Scientist: The target is a hemerythrin HHE cation-binding protein from Actinomycetes, and the site is a largely helical patch of its surface. The binder is a nanobody.

Target sequence: MCEYCGCQAITAIDDLTREHDLVVNLIGEVHGAHAATDNARMAALACRITAVLEPHTQVEEHGLFPALAADFPDHVTALLADHRHIEAVLGEAAHGTPTDPTWPGRLIATLELLREHILKEQDGVFPAALANLNPDDWDAVDTIRTRVGTLLPAPGR

Starting nanobody: QVQLVESGGGLVQAGGSLRLSCAASGLTSRGHVFAWFRRAPGKEREFVAAIIWTSGSTYYADSVKGRFTISRDHAKNTVSLQMNSLRPEDTAVYYCAAVRGKLGLDRSDEDDYDYWGQGTRVTVSA

Modelled complex:
Amino acid sequence: MCEYCGCQAITAIDDLTREHDLVVNLIGEVHGAHAATDNARMAALACRITAVLEPHTQVEEHGLFPALAADFPDHVTALLADHRHIEAVLGEAAHGTPTDPTWPGRLIATLELLREHILKEQDGVFPAALANLNPDDWDAVDTIRTRVGTLLPAPGR
Amino acid sequence: QVQLVESGGGLVQAGGSLRLSCAASGLTSRGHVFAWFRRAPGKEREFVAAIIWTSGSTYYADSVKGRFTISRDHAKNTVSLQMNSLRPEDTAVYYCAAVRGKLGLDRSDEDDYDYWGQGTRVTVSA
């Protein structure tokens, strides 16, 4: 338990970063399915990406971003807009393979936006959070994480 | 307060290599961004490279890409700049800089950095 050494912030950011790594790997698999014209696999992968992102975005939107919003309101607004757009396109696969012929291309374009979004978080948002959030803010982040969980694999030894 | 001390400067032949080090102290959070800037004689100070302390993500000026490598060592609290294939135009005083992470940071803008070292001189002879 890292509560006594202040590593709660490091654990929170590490979990978010590891979730990003899972998503980046899944994006690579979507590109492979797209090259193979395998729309059913693209849809299945979109659902897997959604499953990783659901708890992830809850931690961000209810823990991390509110703590940054007073100082960075326009950046937080833009990050939230990215979340809504990405979720909408991914969510088109929630009930099976979309039949809209534009969907495979729209998914690829949206996943490129998601990669750019991940970089903004890792290179801007996470350093800003580590620099600016206080212990009460990190307690709030941990409370959200405990409630929503994660799809990260259990820690190895 | 963060304090930065550069070392490793010196005289080197064109085509040679040199490694600069920046010792950082007073790091009270792990959310800092570090950069190297340089000032050649008679010129404005310019961006060389940056690194995000926590993630290790790196950024380079076009003029040094492929030749310079910025790195950090969490255990030693240091940021380093490995400079290979040095050219006479790399001759400059090199400065280590740091800033607390913030949204909207322009990593290449010297005005965004709050902490600066004294500089270390690199001279590349023809």

How do the two meet?

Colleague: All the structures and binding effects here come from computation rather than experiment. Numbering runs sequentially along each chain, without an antibody scheme.

In the binder's CDR2 loop, S57 and Y59 hydrogen-bond to target D123, I52 lies against D123 and P127, and T54 touches L130. In CDR3, R100 and G101 engage the target around A131 and N132, while K102, L103 and G104 sit by target F72 and H75. In CDR1, R30 rests on target I10.

Scientist: The first step is S29V in CDR1, where the serine only grazes target L130 and A131. What happens?

Colleague: It is predicted to be advantageous, and the variant becomes the running best. V29 makes no lasting target contact, but binder S55 now packs against target Q122. The benefit may be indirect, through how the loops settle.

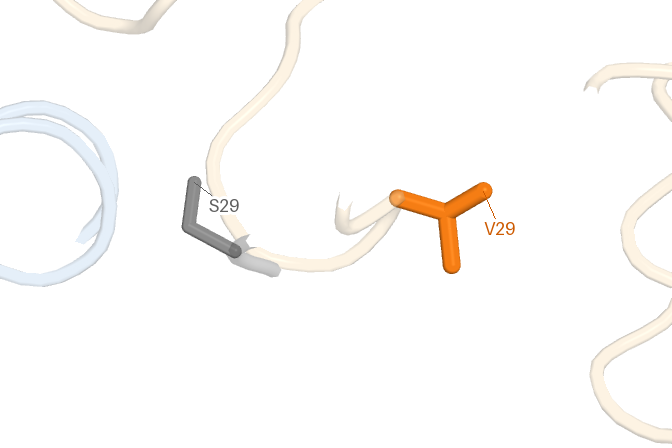
Binder S29V, with the old side chain gray and the new one orange; target residues, blue in close-ups, are too distant to appear here. Each close-up shows one of several predicted models, with close polar atoms joined by dashes; some don't hold up in repeat predictions, and the text doesn't count them.

Scientist: In CDR3, L103 nestles among target F72, H75, G124 and V125. What does L103S do?

Colleague: That replacement is predicted to be severely damaging, and no reliable bound arrangement emerges. Serine is short and polar, so it probably cannot cover the largely nonpolar patch that leucine buries.

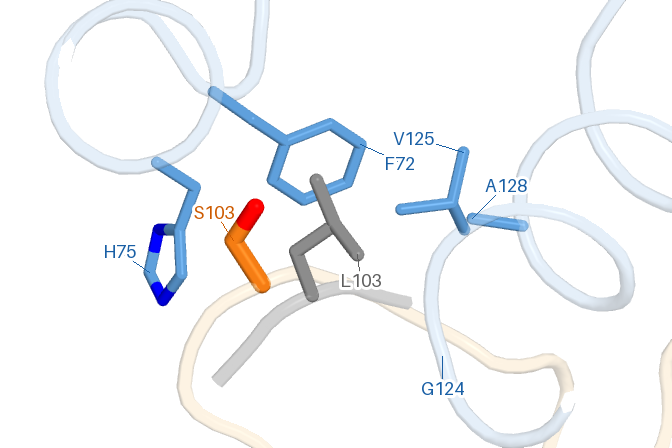
Binder L103S, overlaid on the earlier pose beside target F72, H75, G124, V125 and A128.

Scientist: S55 in CDR2 touches target Q122 and hydrogen-bonds to D123. How about S55N?

Colleague: S55N is predicted to be highly damaging, leaving the binder's placement uncertain. Asparagine can form hydrogen bonds too, but its longer amide side chain may not fit where the small hydroxyl meets the aspartate.

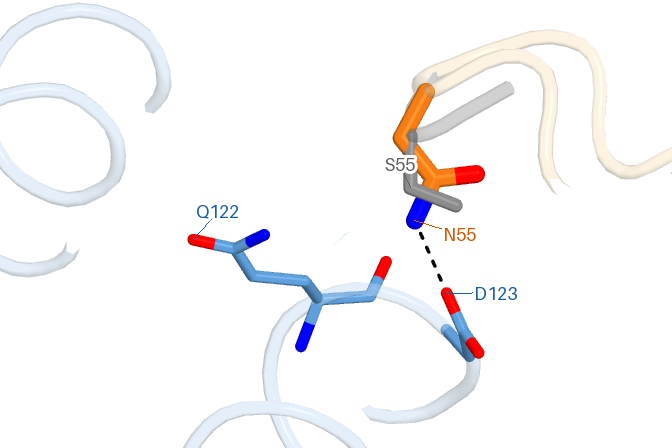
Binder S55N with target Q122 and D123.

Scientist: Back at L103, against target F72, H75, G124 and V125, what comes of L103F?

Colleague: The prediction is that it is very damaging. The model finds no convincing way to seat this variant. Phenylalanine keeps the position hydrophobic, so the likely trouble is its broad, rigid ring.

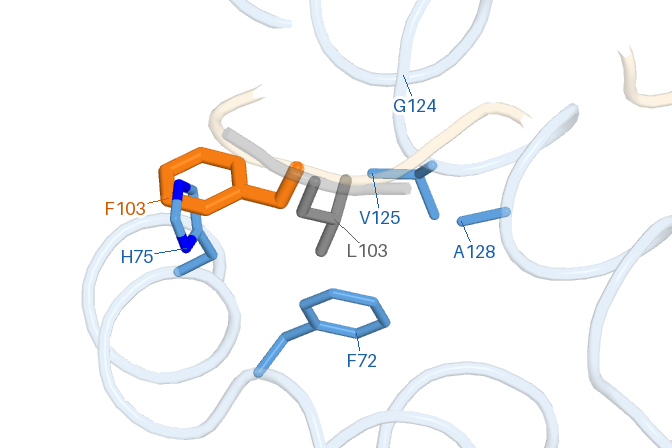
Binder L103F, overlaid on the earlier pose beside target F72, H75, G124, V125 and A128.

Scientist: R100 in CDR3 lies against target A131 and hydrogen-bonds to its backbone and to N132. How does R100V fare?

Colleague: It is predicted to be damaging. Valine only brushes A131. Binder Y59 gains packing against target D123, but the hydrogen bonds from binder S55 to D123 and from the binder's G101 backbone to N132 disappear. Arginine's reach and polar tip probably help secure this edge of the interface, and valine has neither.

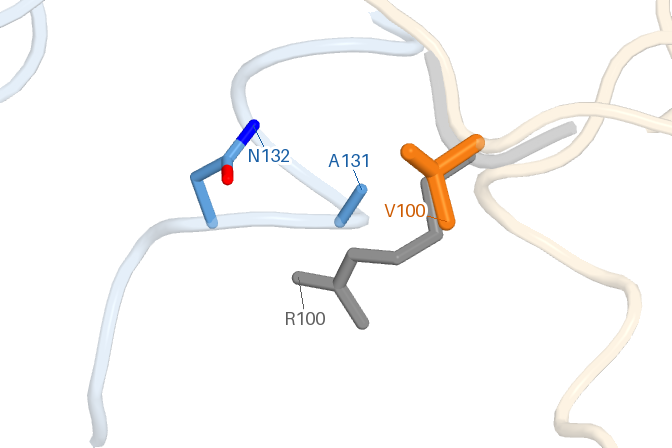
Binder R100V with target A131 and N132.

Scientist: Its neighbor G101 bonds to target N132 through the backbone. What about G101A?

Colleague: This step is predicted to be damaging as well. Alanine keeps that bond, and both it and binder I52 pick up packing against target P127, while binder S55 loses touch with Q122. The methyl group may nudge the binder out of its preferred seat, though the contacts alone don't explain the result.

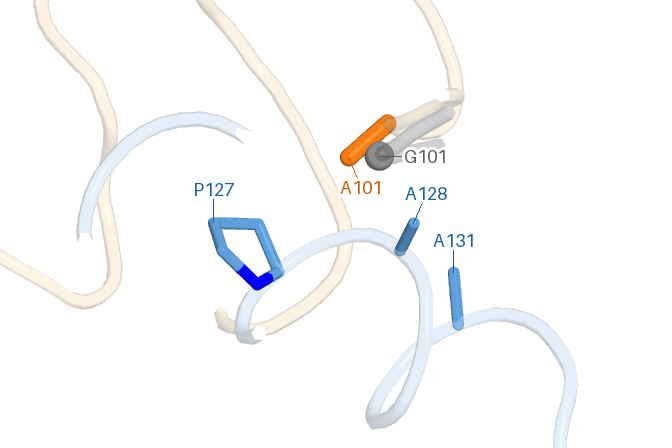
Binder G101A with target P127, A128 and A131.

Scientist: T54 in CDR2 rests on target L130. What follows from T54M?

Colleague: Methionine is predicted to be strongly damaging, with no dependable pose to inspect. Perhaps its flexible chain gives up threonine's compact shape and hydroxyl without finding a snug fit in return.

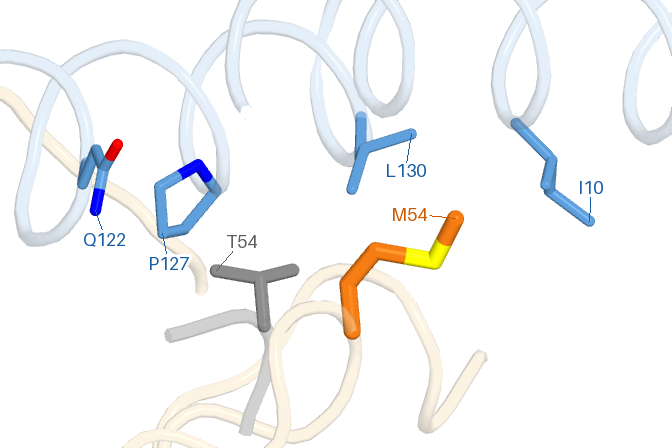
Binder T54M with target I10, Q122, P127 and L130.

Scientist: S57, also in CDR2, hydrogen-bonds to target D123. And S57T?

Colleague: It is predicted to be severely damaging, and the complex becomes poorly defined. Threonine retains a hydroxyl, but its added methyl might crowd the site or turn that hydroxyl away from the aspartate.

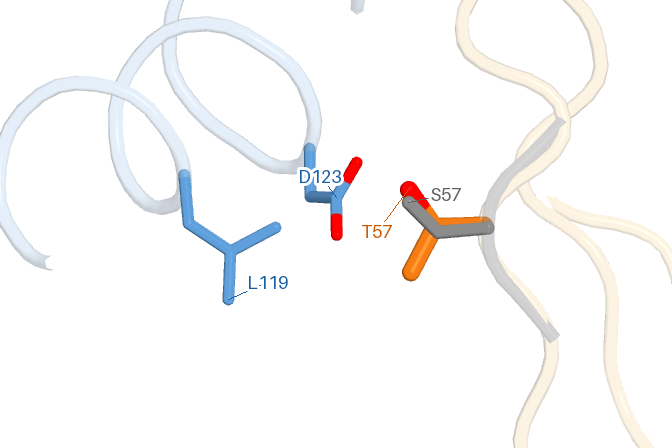
Binder S57T, overlaid on the earlier pose beside target L119 and D123.

Scientist: T28 in CDR1 has no persistent contact with the target. What is the effect of T28G?

Colleague: The replacement is predicted to be highly damaging, and the binder cannot be placed with confidence. No direct contact accounts for that. Glycine allows more backbone freedom, so it may loosen the loop.

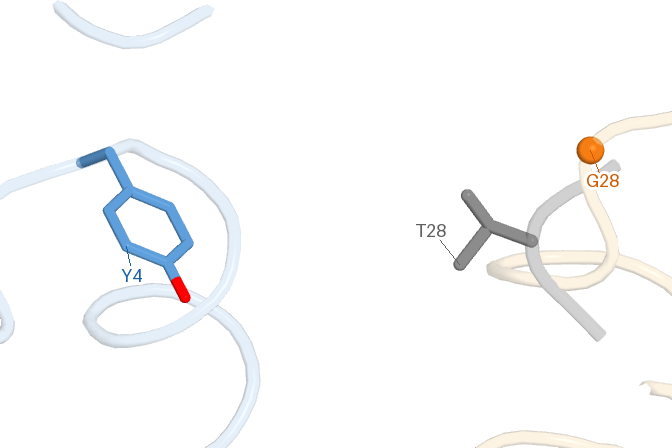
Binder T28G with target Y4.

Scientist: How does L103I compare with the leucine and its contacts to target F72, H75, G124 and V125?

Colleague: It is predicted to be tolerated, with essentially no change, so the running best keeps leucine. Isoleucine still meets F72, H75 and V125, though not G124. A branched aliphatic side chain of the same size seems to do much the same job.

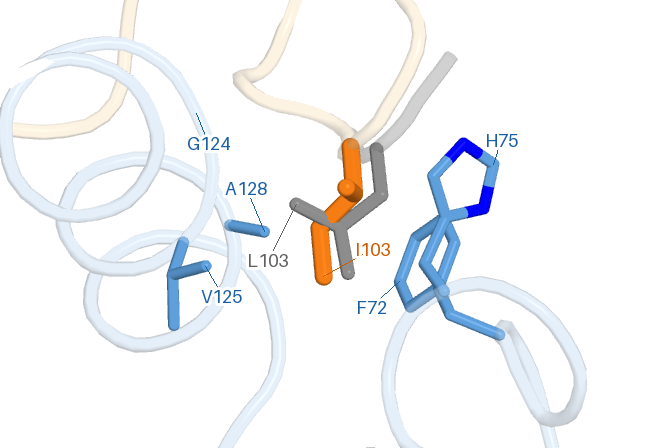
Binder L103I with target F72, H75, G124, V125 and A128.

Scientist: Next door in CDR3, K102 leans on target F72. What does K102Y bring?

Colleague: Tyrosine there is predicted to be very damaging, and no trustworthy pose results. Aromatic rings can stack, but this spot may suit lysine's slender, flexible chain better than a rigid ring.

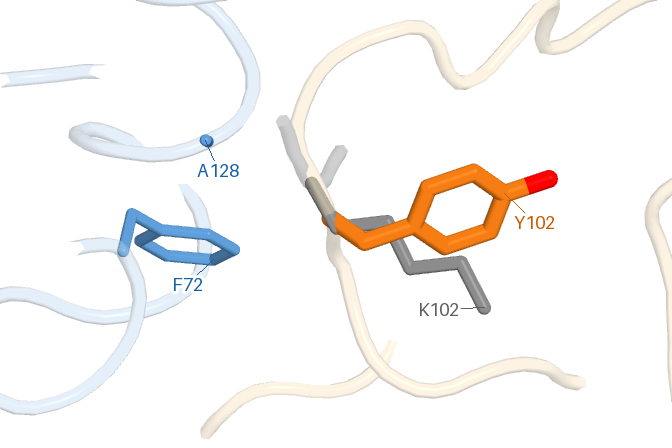
Binder K102Y with target F72 and A128.

Scientist: L103W puts tryptophan where leucine meets target F72, H75, G124 and V125. How does that go?

Colleague: It is predicted to be severely damaging, with no clear binding mode. Taken with serine, phenylalanine and isoleucine, it suggests a hollow that needs nonpolar filling but has little room for an aromatic ring.

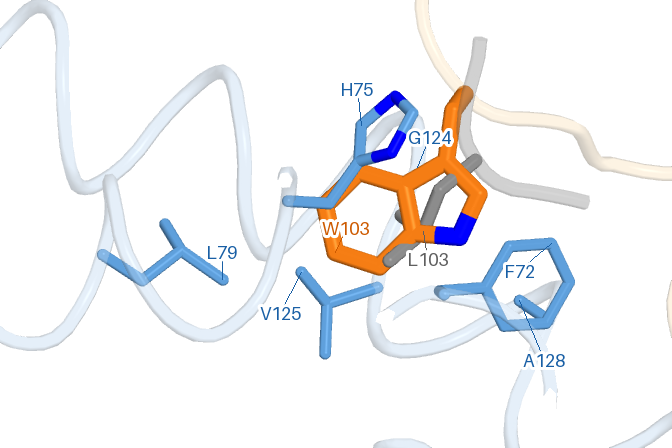
Binder L103W with target F72, H75, L79, G124, V125 and A128.

Scientist: Returning to T54 and its contact with target L130, what happens with T54W?

Colleague: This replacement is predicted to be advantageous, and it joins S29V in the running best. Tryptophan keeps L130, extends to target I10, I13, D14 and F126, and hydrogen-bonds to T17. Its flat indole probably covers a mostly hydrophobic surface between helices while offering its NH to the threonine. Methionine has neither the ring nor that donor, which may be why the two larger side chains fare so differently.

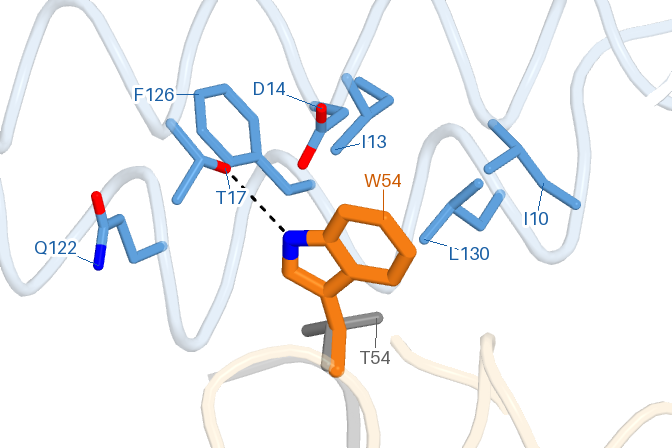
Binder T54W with target I10, I13, D14, T17, Q122, F126 and L130.

Scientist: Beside that tryptophan, S55 still touches target Q122 and bonds to D123. What about S55L?

Colleague: Leucine is predicted to be strongly damaging, leaving the docking unresolved. Its side chain cannot hydrogen-bond to aspartate and, like asparagine's, is bigger than serine's. Both results point to a tight space suited to a small hydroxyl.

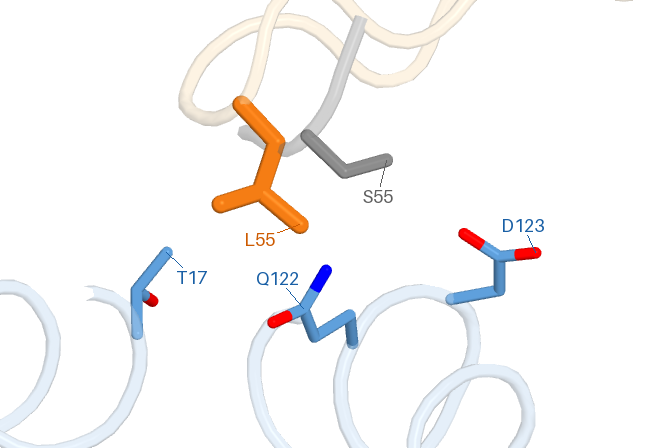
Binder S55L with target T17, Q122 and D123.

Scientist: G31 in CDR1 makes only glancing contact with target P127, L130 and A131. How does G31I turn out?

Colleague: It is predicted to be highly damaging, and the model settles on no reliable complex. A bulky branched side chain may collide with the target helix or distort the binder's loop.

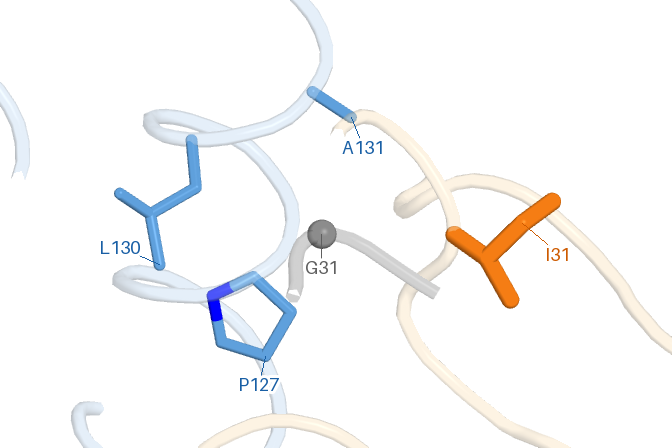
Binder G31I, overlaid on the earlier pose beside target P127, L130 and A131.

Scientist: I52 in CDR2 sits against target D123. What does I52W do?

Colleague: Here tryptophan is predicted to be very damaging, with no well-defined pose. It plausibly crowds the area where binder S55, S57 and Y59 converge on that aspartate.

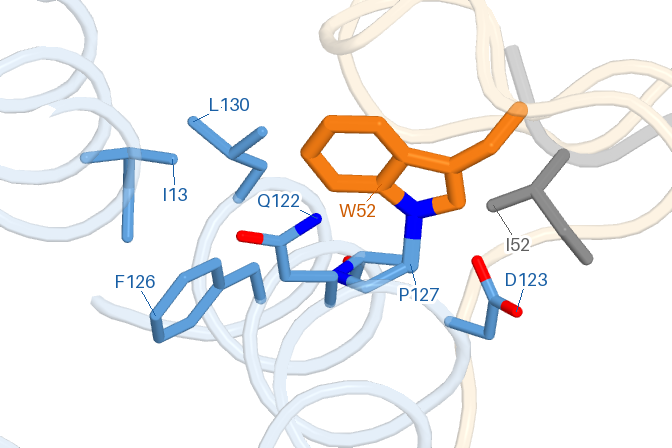
Binder I52W with target I13, Q122, D123, F126, P127 and L130.

Scientist: And G101Y, at the CDR3 glycine whose backbone bonds to target N132?

Colleague: That step is predicted to be severely damaging, and the binder's position is left in doubt. Since even alanine is unfavorable, the position probably lacks room for a side chain or needs a backbone shape that glycine adopts most easily.

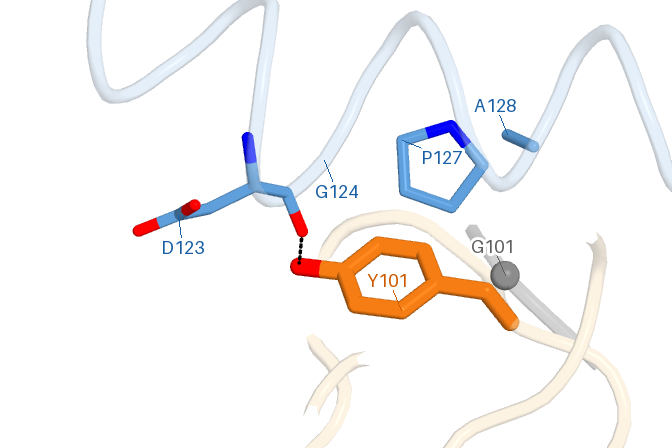
Binder G101Y with target D123, G124, P127 and A128.

Scientist: Which design comes out best overall?

Colleague: The one carrying S29V+T54W. It is predicted to be far better than the starting nanobody, with moderate confidence in its modelled interface.

Final sequence: QVQLVESGGGLVQAGGSLRLSCAASGLTVRGHVFAWFRRAPGKEREFVAAIIWWSGSTYYADSVKGRFTISRDHAKNTVSLQMNSLRPEDTAVYYCAAVRGKLGLDRSDEDDYDYWGQGTRVTVSA

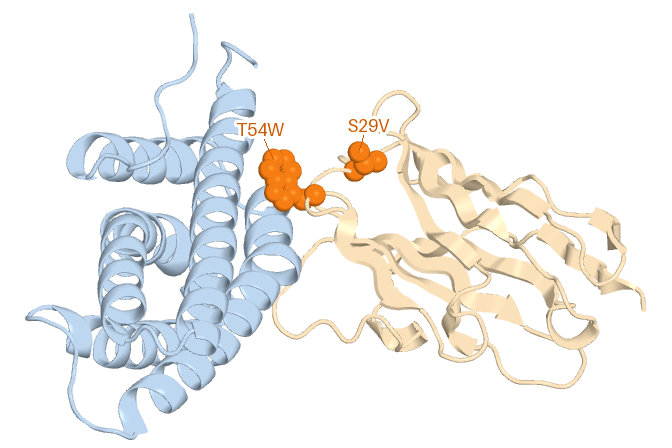
The whole final complex, with the target pale blue, the binder pale orange, and the side chains from S29V+T54W as orange spheres.

Scientist: So what does this target want from a binder?

Colleague: In CDR2, the predictions favor tryptophan at binder position 54, spanning target I10, I13, F126 and L130 and hydrogen-bonding to T17. Beside it, they favor hydroxyls directed at target D123 from S55, S57 and Y59, although Y59 itself is never varied.

In CDR3, they favor leucine or isoleucine at 103, against target F72, H75 and V125, along with a long hydrogen-bond donor, arginine, at 100 for target A131 and N132, and glycine at 101. In CDR1, valine is preferred to serine at 29 and threonine to glycine at 28, though neither holds the target directly.

The predictions argue against enlarging binder G31, G101, S55 or S57, against aromatic rings at 52, 102 or 103, and against serine at 103 or methionine at 54. Added bulk is favored where its shape and chemistry match the target surface, as with W54, while most of this interface appears to need the close fit it already has.